# Side-chain swaps in a minibinder against a MerR-type HTH protein

The target was an HTH MerR-type domain-containing protein from Acrocarpospora pleiomorpha.

Target sequence: MSGAAEVVGWTIEEAAALLDPPMTAEEIRALVLVFALHPTGHRRGGRGRPAPTYDQAELLRAHAAAVTIRAGHPLVPAPRIDPIS

Starting minibinder sequence: DNALLKALRLLLALIRIYLYLKKNGFPVADEKVEREFDKLLKEIEELAKENREFYEELKELVEKMRKASRSKDYDKAFEYYNKIMELIEKFEAQ

Predicted structure:
């Protein structure tokens, strides 16, 4: 069941709570901005304000990048060929 | 209540993620991020209006970071990021 008006995905707040390791909503929002992720829909009705949702796979990829950054290893990517000896 | 703290945390996250990805050659939305820096600084200025000296120090460091980033001097840009982080930590400890 998918509504014609909505696409299943995560809000920033849901991603912040559901991703492992967890991240703050501010960190997820920064990822959305840097990668220029576009909303795929909004959270369906009920109480509360509608919130944009984002594609889960794109958020997972952005989260993986953020985990690398939080590990504190801002390295220049190593060459794919390792010419040691 | 911490609208200012949330804005400051977003600023830190945005700078760190942006610089790291730029340094490592990932395509990033430079024009959008630059507009977000402008928007976020304006928001912080309003939220921190009773702490004008803090805002002026923050803005100066952010602009120096942005200049270093545009010149692709990411070591210098990260040095400014560290100073921004220290400034915010001191401000939050008050």
């Amino acid at each position: 069941m998918s509504g014609a008006a909505e696409v299943v995905g995560w809000t920033i707040e849901e991603a912040a709570a559901l991703l492992d390791p967890p991240m703050t909503a501010e960190e997820i929002r920064a990822l959305v901005l840097v990668f220029a992720l576009h909303p795929t829909g909004h959270r369906r009705g009920g109480r509360g304000r509608p919130a944009p949702t984002y594609d889960q796979a794109e958020l997972l990829r952005a989260h993986a990048a953020a985990v690398t950054i939080r590990a504190g290893h801002p390295l220049v990517p190593a060459p794919r060929i390792d010419p040691i000896s | 209540d911490n609208a200012l703290l949330k804005a400051l945390r977003l600023l830190l996250a945005l700078i760190r993620i942006y610089l790291y990805l730029k340094k490592n050659g990932f395509p990033v939305a430079d024009e959008k991020v630059e507009r977000e820096f402008d928007k976020l600084l304006k928001e912080i200025e309003e939220l921190a209006k009773e702490n004008r000296e803090f805002y002026e120090e923050l803005k100066e460091l952010v602009e120096k970071m942005r200049k270093a980033s545009r010149s692709k001097d990411y070591d210098k840009a990260f040095e400014y990021y560290n100073k921004i982080m220290e400034l915010i930590e001191k401000f939050e400890a008050q």

Every structure described here, and every gain, loss or tie, was computed rather than measured.

Mutant 1. I17L, Y20V and L21I altered the binder's first helix. I17 had touched target L31, V34 and I69, and L21 target F35 and I69. Y20 had rested against target I69 and P74 and hydrogen-bonded to the backbone of H73. Predicted affinity was far lower, and the starting design remained the baseline. The mutant could not be placed reliably on the target. Reshaping three neighboring nonpolar side chains may have spoiled their joint fit.

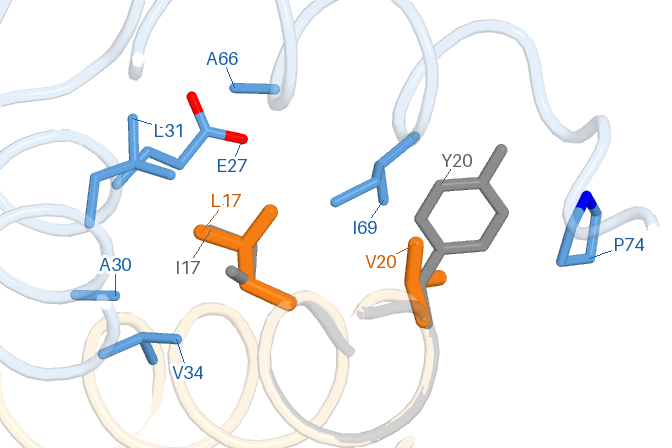
I17L and Y20V superposed on the earlier pose near target L31, V34, I69 and P74, with old side chains gray, new ones orange and target residues blue. These views use one predicted model apiece and draw its polar contacts as dashes; the text counts only contacts that most of the models share.

Mutant 2. L14K replaced a binder leucine lying against target A30 and L33, and N24D an asparagine that grazed target L75, V76 and P77. The calculation strongly disfavored the pair, which was dropped. No trustworthy binding arrangement emerged. Burying lysine's charge against nonpolar residues would plausibly be costly, although the aspartate may also have contributed.

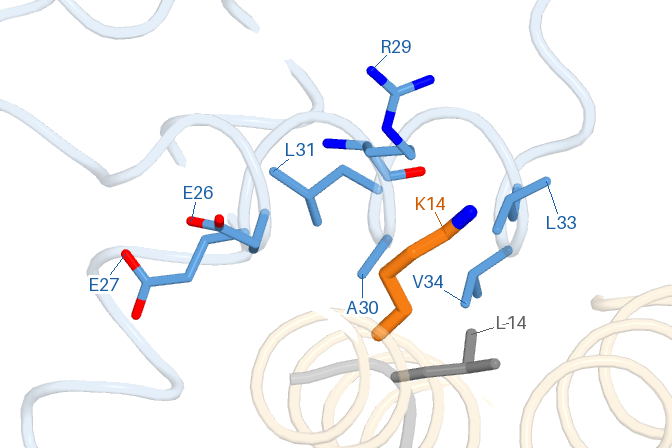
L14K superposed on the earlier pose near target A30 and L33.

Mutant 3. Y20L alone removed the binder tyrosine that met target I69 and P74 and hydrogen-bonded to the H73 backbone. The modelled interaction became much stronger, making this the new baseline. The binder shifted, and L20 settled against target I69, H73 and L75. Binder A13, R16 and I17 gained contact with target E26, L75 and E27, respectively, while binder L10 left target A30 and binder I17 left target V34. Leucine probably allowed a better overall seating, worth more than the lost hydrogen bond.

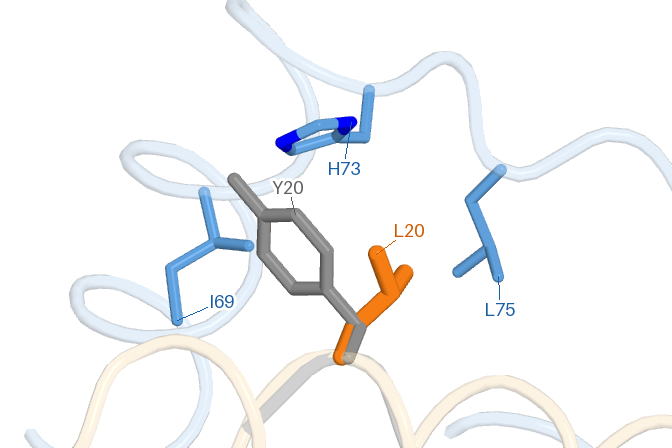
Y20L beside target I69, H73 and L75, with the earlier binder superposed on the new pose.

Mutant 4. I17M and Y18R came next. In the baseline, binder I17 contacted target E27, A30 and L31, and binder Y18 leaned on target V34. Predicted affinity was lower, so neither swap was kept. In a shifted pose, M17 retained only target L31, R18 scarcely reached target V34, and binder R16 parted from target L75. Thinner coverage of this largely nonpolar surface was the likely cost.

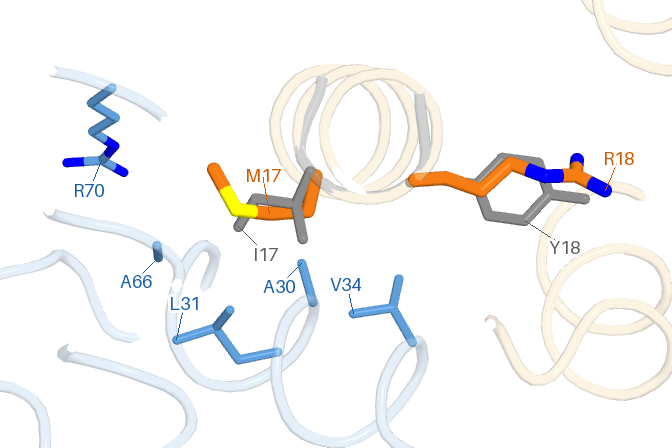
I17M and Y18R near target A30, L31 and V34, with the earlier binder superposed on the new pose.

Mutant 5. Y18N changed only the binder tyrosine resting on target V34. The modelled interaction got weaker, and the tyrosine stayed. N18 made just glancing contact with that valine, and a new contact between binder K32 and target L33 did not compensate. A short, polar amide was probably a poor substitute for a broad ring.

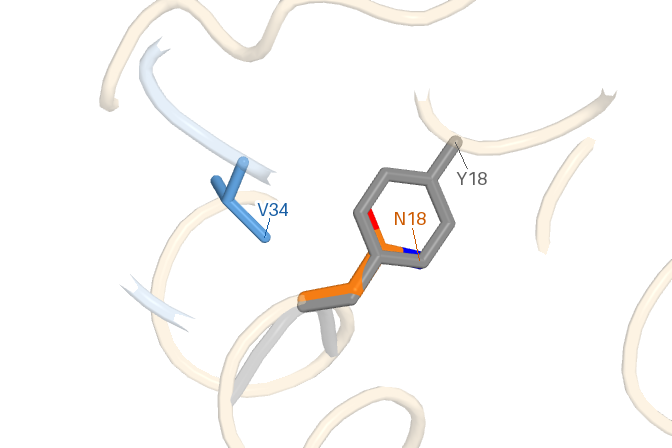
Y18N beside target V34, with the earlier binder superposed on the new pose.

Mutant 6. L20W enlarged the binder residue seated against target I69, H73 and L75, while E92Q altered a fourth-helix position with no consistent target contact. This mutant was heavily disfavored by the calculation and discarded. Its position on the target was uncertain. Crowding by tryptophan's double ring seemed the likelier cause, though the swaps were not separated.

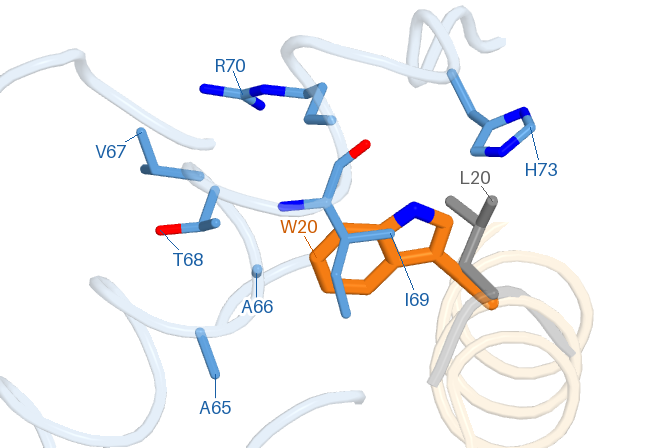
L20W superposed on the earlier pose near target A66, I69, R70 and H73.

Mutant 7. R9Y was paired with L21I. Binder R9 had lain along target E26, and binder L21 against target V34, F35 and I69. Predicted affinity was much lower, leaving the baseline unchanged. Y9 still touched target E26, while I21 kept target V34 and F35 but lost I69. Isoleucine branches close to the backbone and may have filled the site less well. Removing a positive charge beside a glutamate could also have hurt.

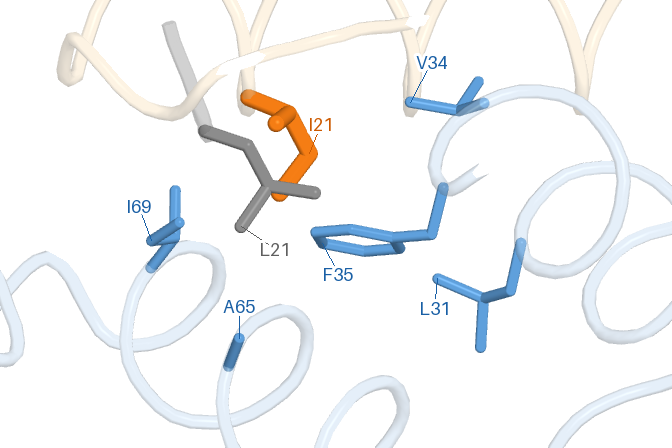
L21I among target L31, V34, F35 and I69.

Mutant 8. R9W, I17H and E89I were combined. Binder R9 had touched target E26, binder I17 had touched target E27, A30 and L31, and binder E89 had no regular partner on the target. The modelled interaction was far weaker, and all three were rejected. No dependable pose was found. A polar histidine facing target A30 and L31 was one plausible problem, and a bulky tryptophan replacing the arginine was another.

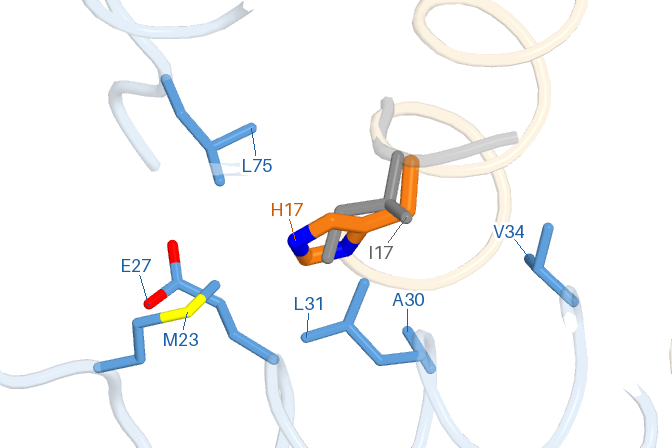
I17H superposed on the earlier pose near target E27, A30 and L31.

Mutant 9. R9F replaced the binder arginine beside target E26. With it came P27V and V28P in the loop after the first helix, where binder P27 had brushed target F35 and binder V28 had contacted target V34. The calculation disfavored the set by a wide margin, and it was abandoned. F9 still met target E26 and V27 reached target V34, but P28 made no lasting contact. Binder Y18's contact and binder A29's backbone hydrogen bond, both with target V34, disappeared, as did binder F26's contact with target A65. Moving the proline may have reshaped the loop that held target V34.

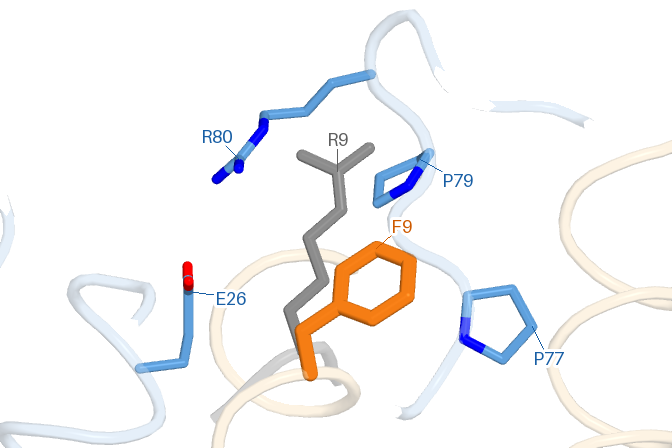
R9F near target E26, P77, P79 and R80.

Mutant 10. L10F put a ring in place of the binder leucine touching target R29. Predicted affinity was far lower, and the swap was not retained. F10 actually reached more of the target, meeting E26, R29 and A30, but binder R9 lost target E26 and binder I17 lost target E27. The rigid ring may have made its contacts at its neighbors' expense.

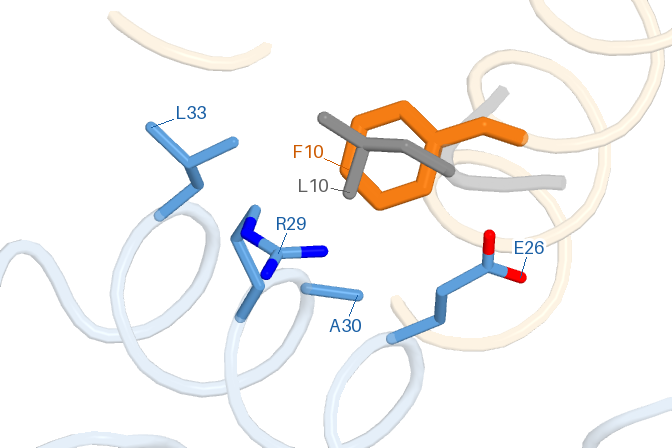
L10F beside target E26, R29, A30 and L33.

Mutant 11. L5R, L10M and M85R were made together. Binder L5 had no persistent target contact, binder L10 touched target R29, and binder M85 touched target P77. The calculation favored this mutant, and all three swaps entered the baseline. M10 spanned target E26, R29 and A30, R85 met target V76, and R5 remained uninvolved. Binder I17 lost target E27, and binder L21 lost target I69. Flexible methionine perhaps fitted where phenylalanine had been too rigid, but the two reached the same target residues, and the gain could not be assigned to one swap.

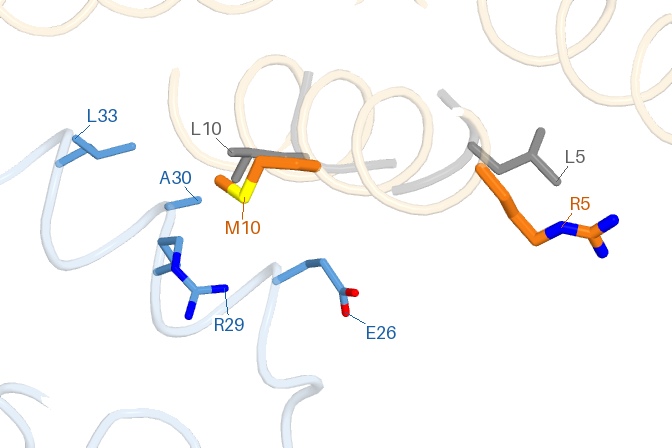
L10M and L5R, with target E26, R29, A30 and L33.

Mutant 12. M10Y replaced the binder methionine spanning target E26, R29 and A30, and L21A shortened the binder leucine against target V34 and F35. The modelled interaction became much weaker, so the baseline stood. Y10 lost target E26, and A21 only skimmed target V34, F35 and I69. Binder I17 and V33 picked up contacts, while binder K32 left target A36. Either an awkward ring or an underfilled nonpolar site could have caused the decline.

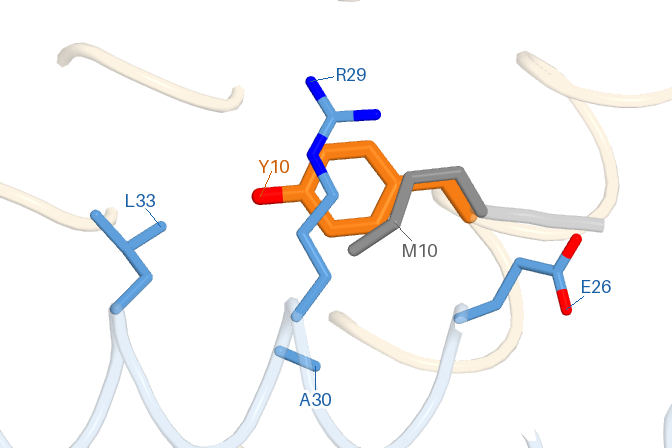
M10Y beside target E26, R29, A30 and L33.

Mutant 13. A13R, L20W and A29K each enlarged a binder side chain. A13 had sat against target E26 and E27, L20 now met target I69, R70 and L75, and A29 shared a backbone hydrogen bond with target V34. Predicted affinity was very much lower, and none was carried forward. The calculation gave no credible placement, as with the earlier mutant containing W20. Arginine might have complemented the target's glutamates in charge, but there may have been too little room for it.

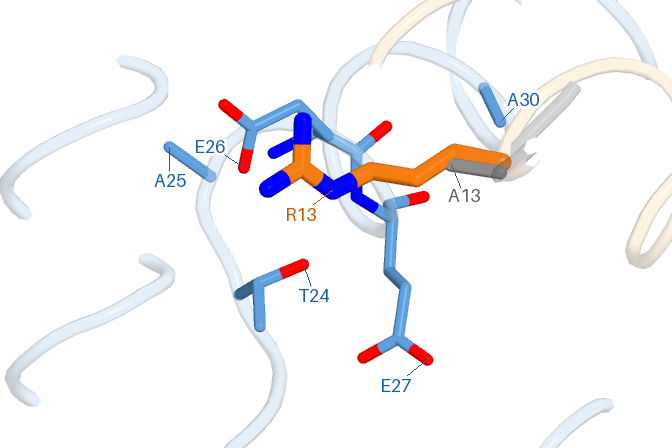
A13R superposed on the earlier pose near target E26, E27 and A30.

Mutant 14. R16N, E36G and F78E changed three binder helices. R16 had formed a salt bridge with target E27 while lying near the like charge of target R70. Binder E36 had touched target L33, and binder F78 target L75. The combination was disfavored by the calculation and set aside. N16 hydrogen-bonded to target R70, but G36 hardly met target L33, E78 made no stable contact, and binder F26 lost target F35. The missing nonpolar contacts and salt bridge probably outweighed the new hydrogen bond.

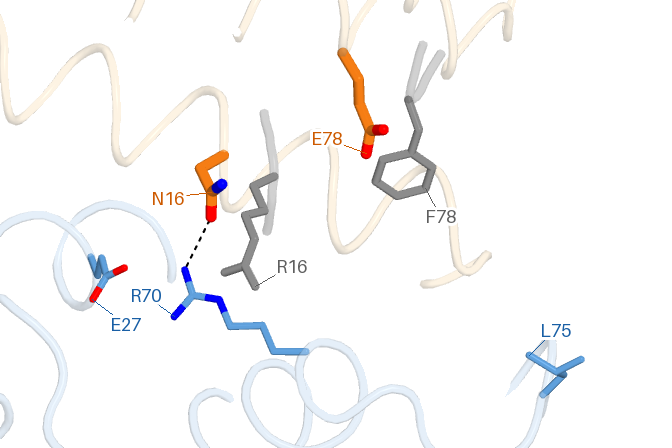
R16N and F78E, with target E27, R70 and L75.

Mutant 15. L21A by itself trimmed the binder leucine lying against target V34 and F35. Predicted affinity was far lower, and leucine was retained. A21 was left at the fringe of target V34, F35 and I69. Binder I17 and A29 gained contact with target V34 and A36, respectively, and binder K32 moved from target A36 to L33. These adjustments apparently could not fill the gap. This swap alone could have accounted for a large loss like that of mutant 12.

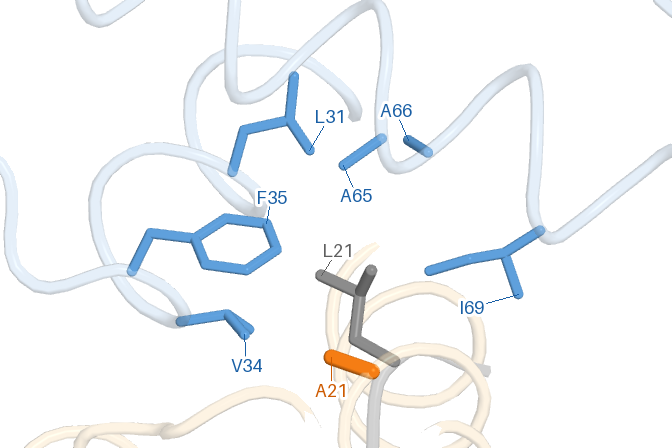
L21A among target V34, F35 and I69.

Mutant 16. R16E reversed the charge of the binder residue paired with target E27 and close to target R70. F26L reduced a binder loop residue touching target F35, A65 and I69. The modelled interaction got stronger, and this mutant became the baseline. E16 formed a salt bridge with target R70 and touched target L75, though it now lay near the like charge of target E27. Binder L26 kept only target I69. Pairing with the arginine may have been the better arrangement, but neither swap was tested alone.

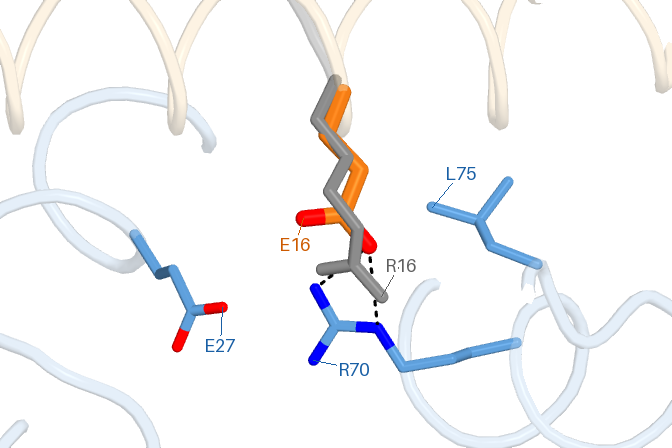
R16E with target E27, R70 and L75.

Mutant 17. K90E reversed a charge in the binder's fourth helix, at a position without sustained target contact. Predicted affinity was essentially unchanged, and the baseline kept its lysine. E90 also stayed clear of the target, which probably explained the indifference. Elsewhere, binder L26 traded target I69 for F35.

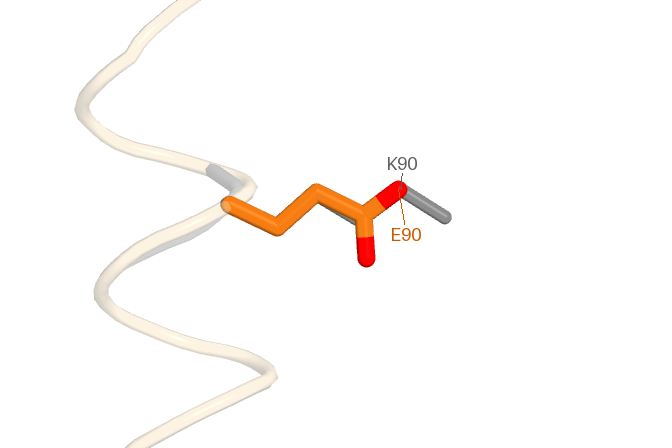
K90E, with the earlier binder superposed on the new pose and no target residue near enough to draw.

Mutant 18. Y18V placed a small nonpolar side chain where the binder tyrosine had covered target V34. The calculation strongly disfavored it, and it was not adopted. V18 made only marginal contact with target V34, just as arginine and asparagine had. Nonpolar character alone seemed insufficient without the ring's reach and breadth, although the contacts did not explain why valine fared worse than asparagine.

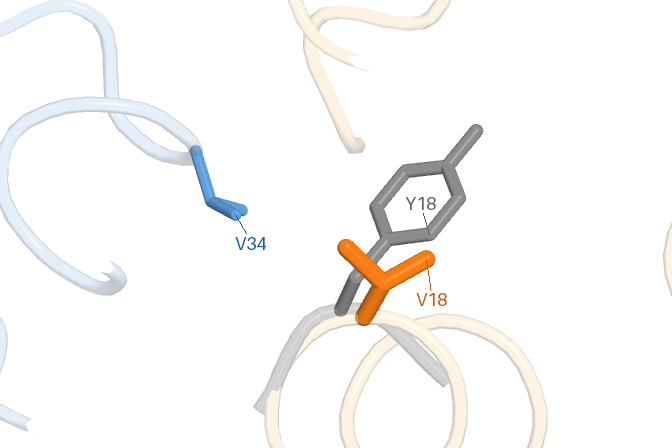
Y18V beside target V34.

Mutant 19. M10Q, L21M and L26P were introduced together. Binder M10 had contacted target E26, R29 and A30, binder L21 target V34 and F35, and binder L26 target I69. The modelled interaction was about as strong as before, so the baseline was kept. Q10 lay along target E26 and R29, hydrogen-bonding to the former's backbone and to the latter. M21 added target A66 and I69 to leucine's contacts, P26 met target F35 instead of I69, and binder N24 lost target I69. Gains and losses may have cancelled, or each swap may simply have been tolerated.

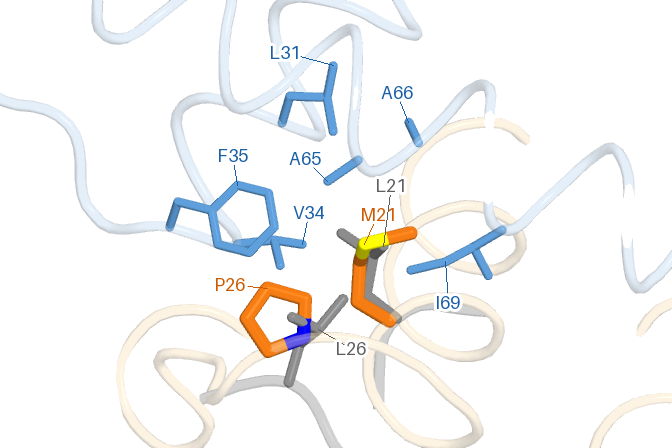
L21M and L26P near target V34, F35, A66 and I69.

The best design overall was mutant 16, carrying L5R, L10M, R16E, Y20L, F26L and M85R. Its predicted affinity was far higher than that of the starting design, and its interface was modelled with confidence.

Final minibinder sequence: DNALRKALRMLLALIEIYLLLKKNGLPVADEKVEREFDKLLKEIEELAKENREFYEELKELVEKMRKASRSKDYDKAFEYYNKIRELIEKFEAQ

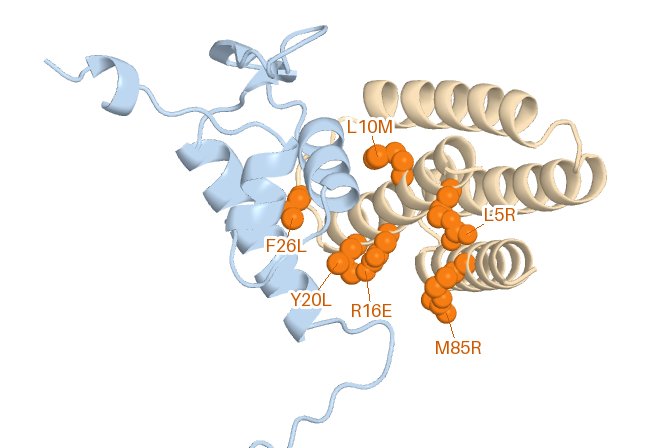
The whole final complex, with the target pale blue, the binder pale orange and side chains that differ from the start shown as orange spheres.

The predictions favored a binder whose first helix covered the target's nonpolar A30, L31, L33, V34, F35 and I69. The clearest preferences, each supported by a single swap, were for leucine at binder position 20 against target I69, leucine at 21 against target V34 and F35, and tyrosine at 18 over target V34. Binder L14, I17 and the small A13 completed this face, although they were only changed in combinations. The following loop held target V34 through binder V28 and the backbone of binder A29, while binder E36 and F78 covered target L33 and L75.

At the charged edge, the calculation favored designs that kept binder R9 beside target E26 and had a flexible side chain at binder position 10, with methionine preferred or glutamine tolerated in combination. Glutamate at binder position 16, paired with target R70, belonged to a favored pair of swaps. The predictions argued against aromatic rings at binder positions 10 and 20, alanine at 21 and loss of the ring at 18. With less certainty, they also argued against rings at 9, bulk at 13, charged or polar groups at 14 and 17, and moving the loop's proline.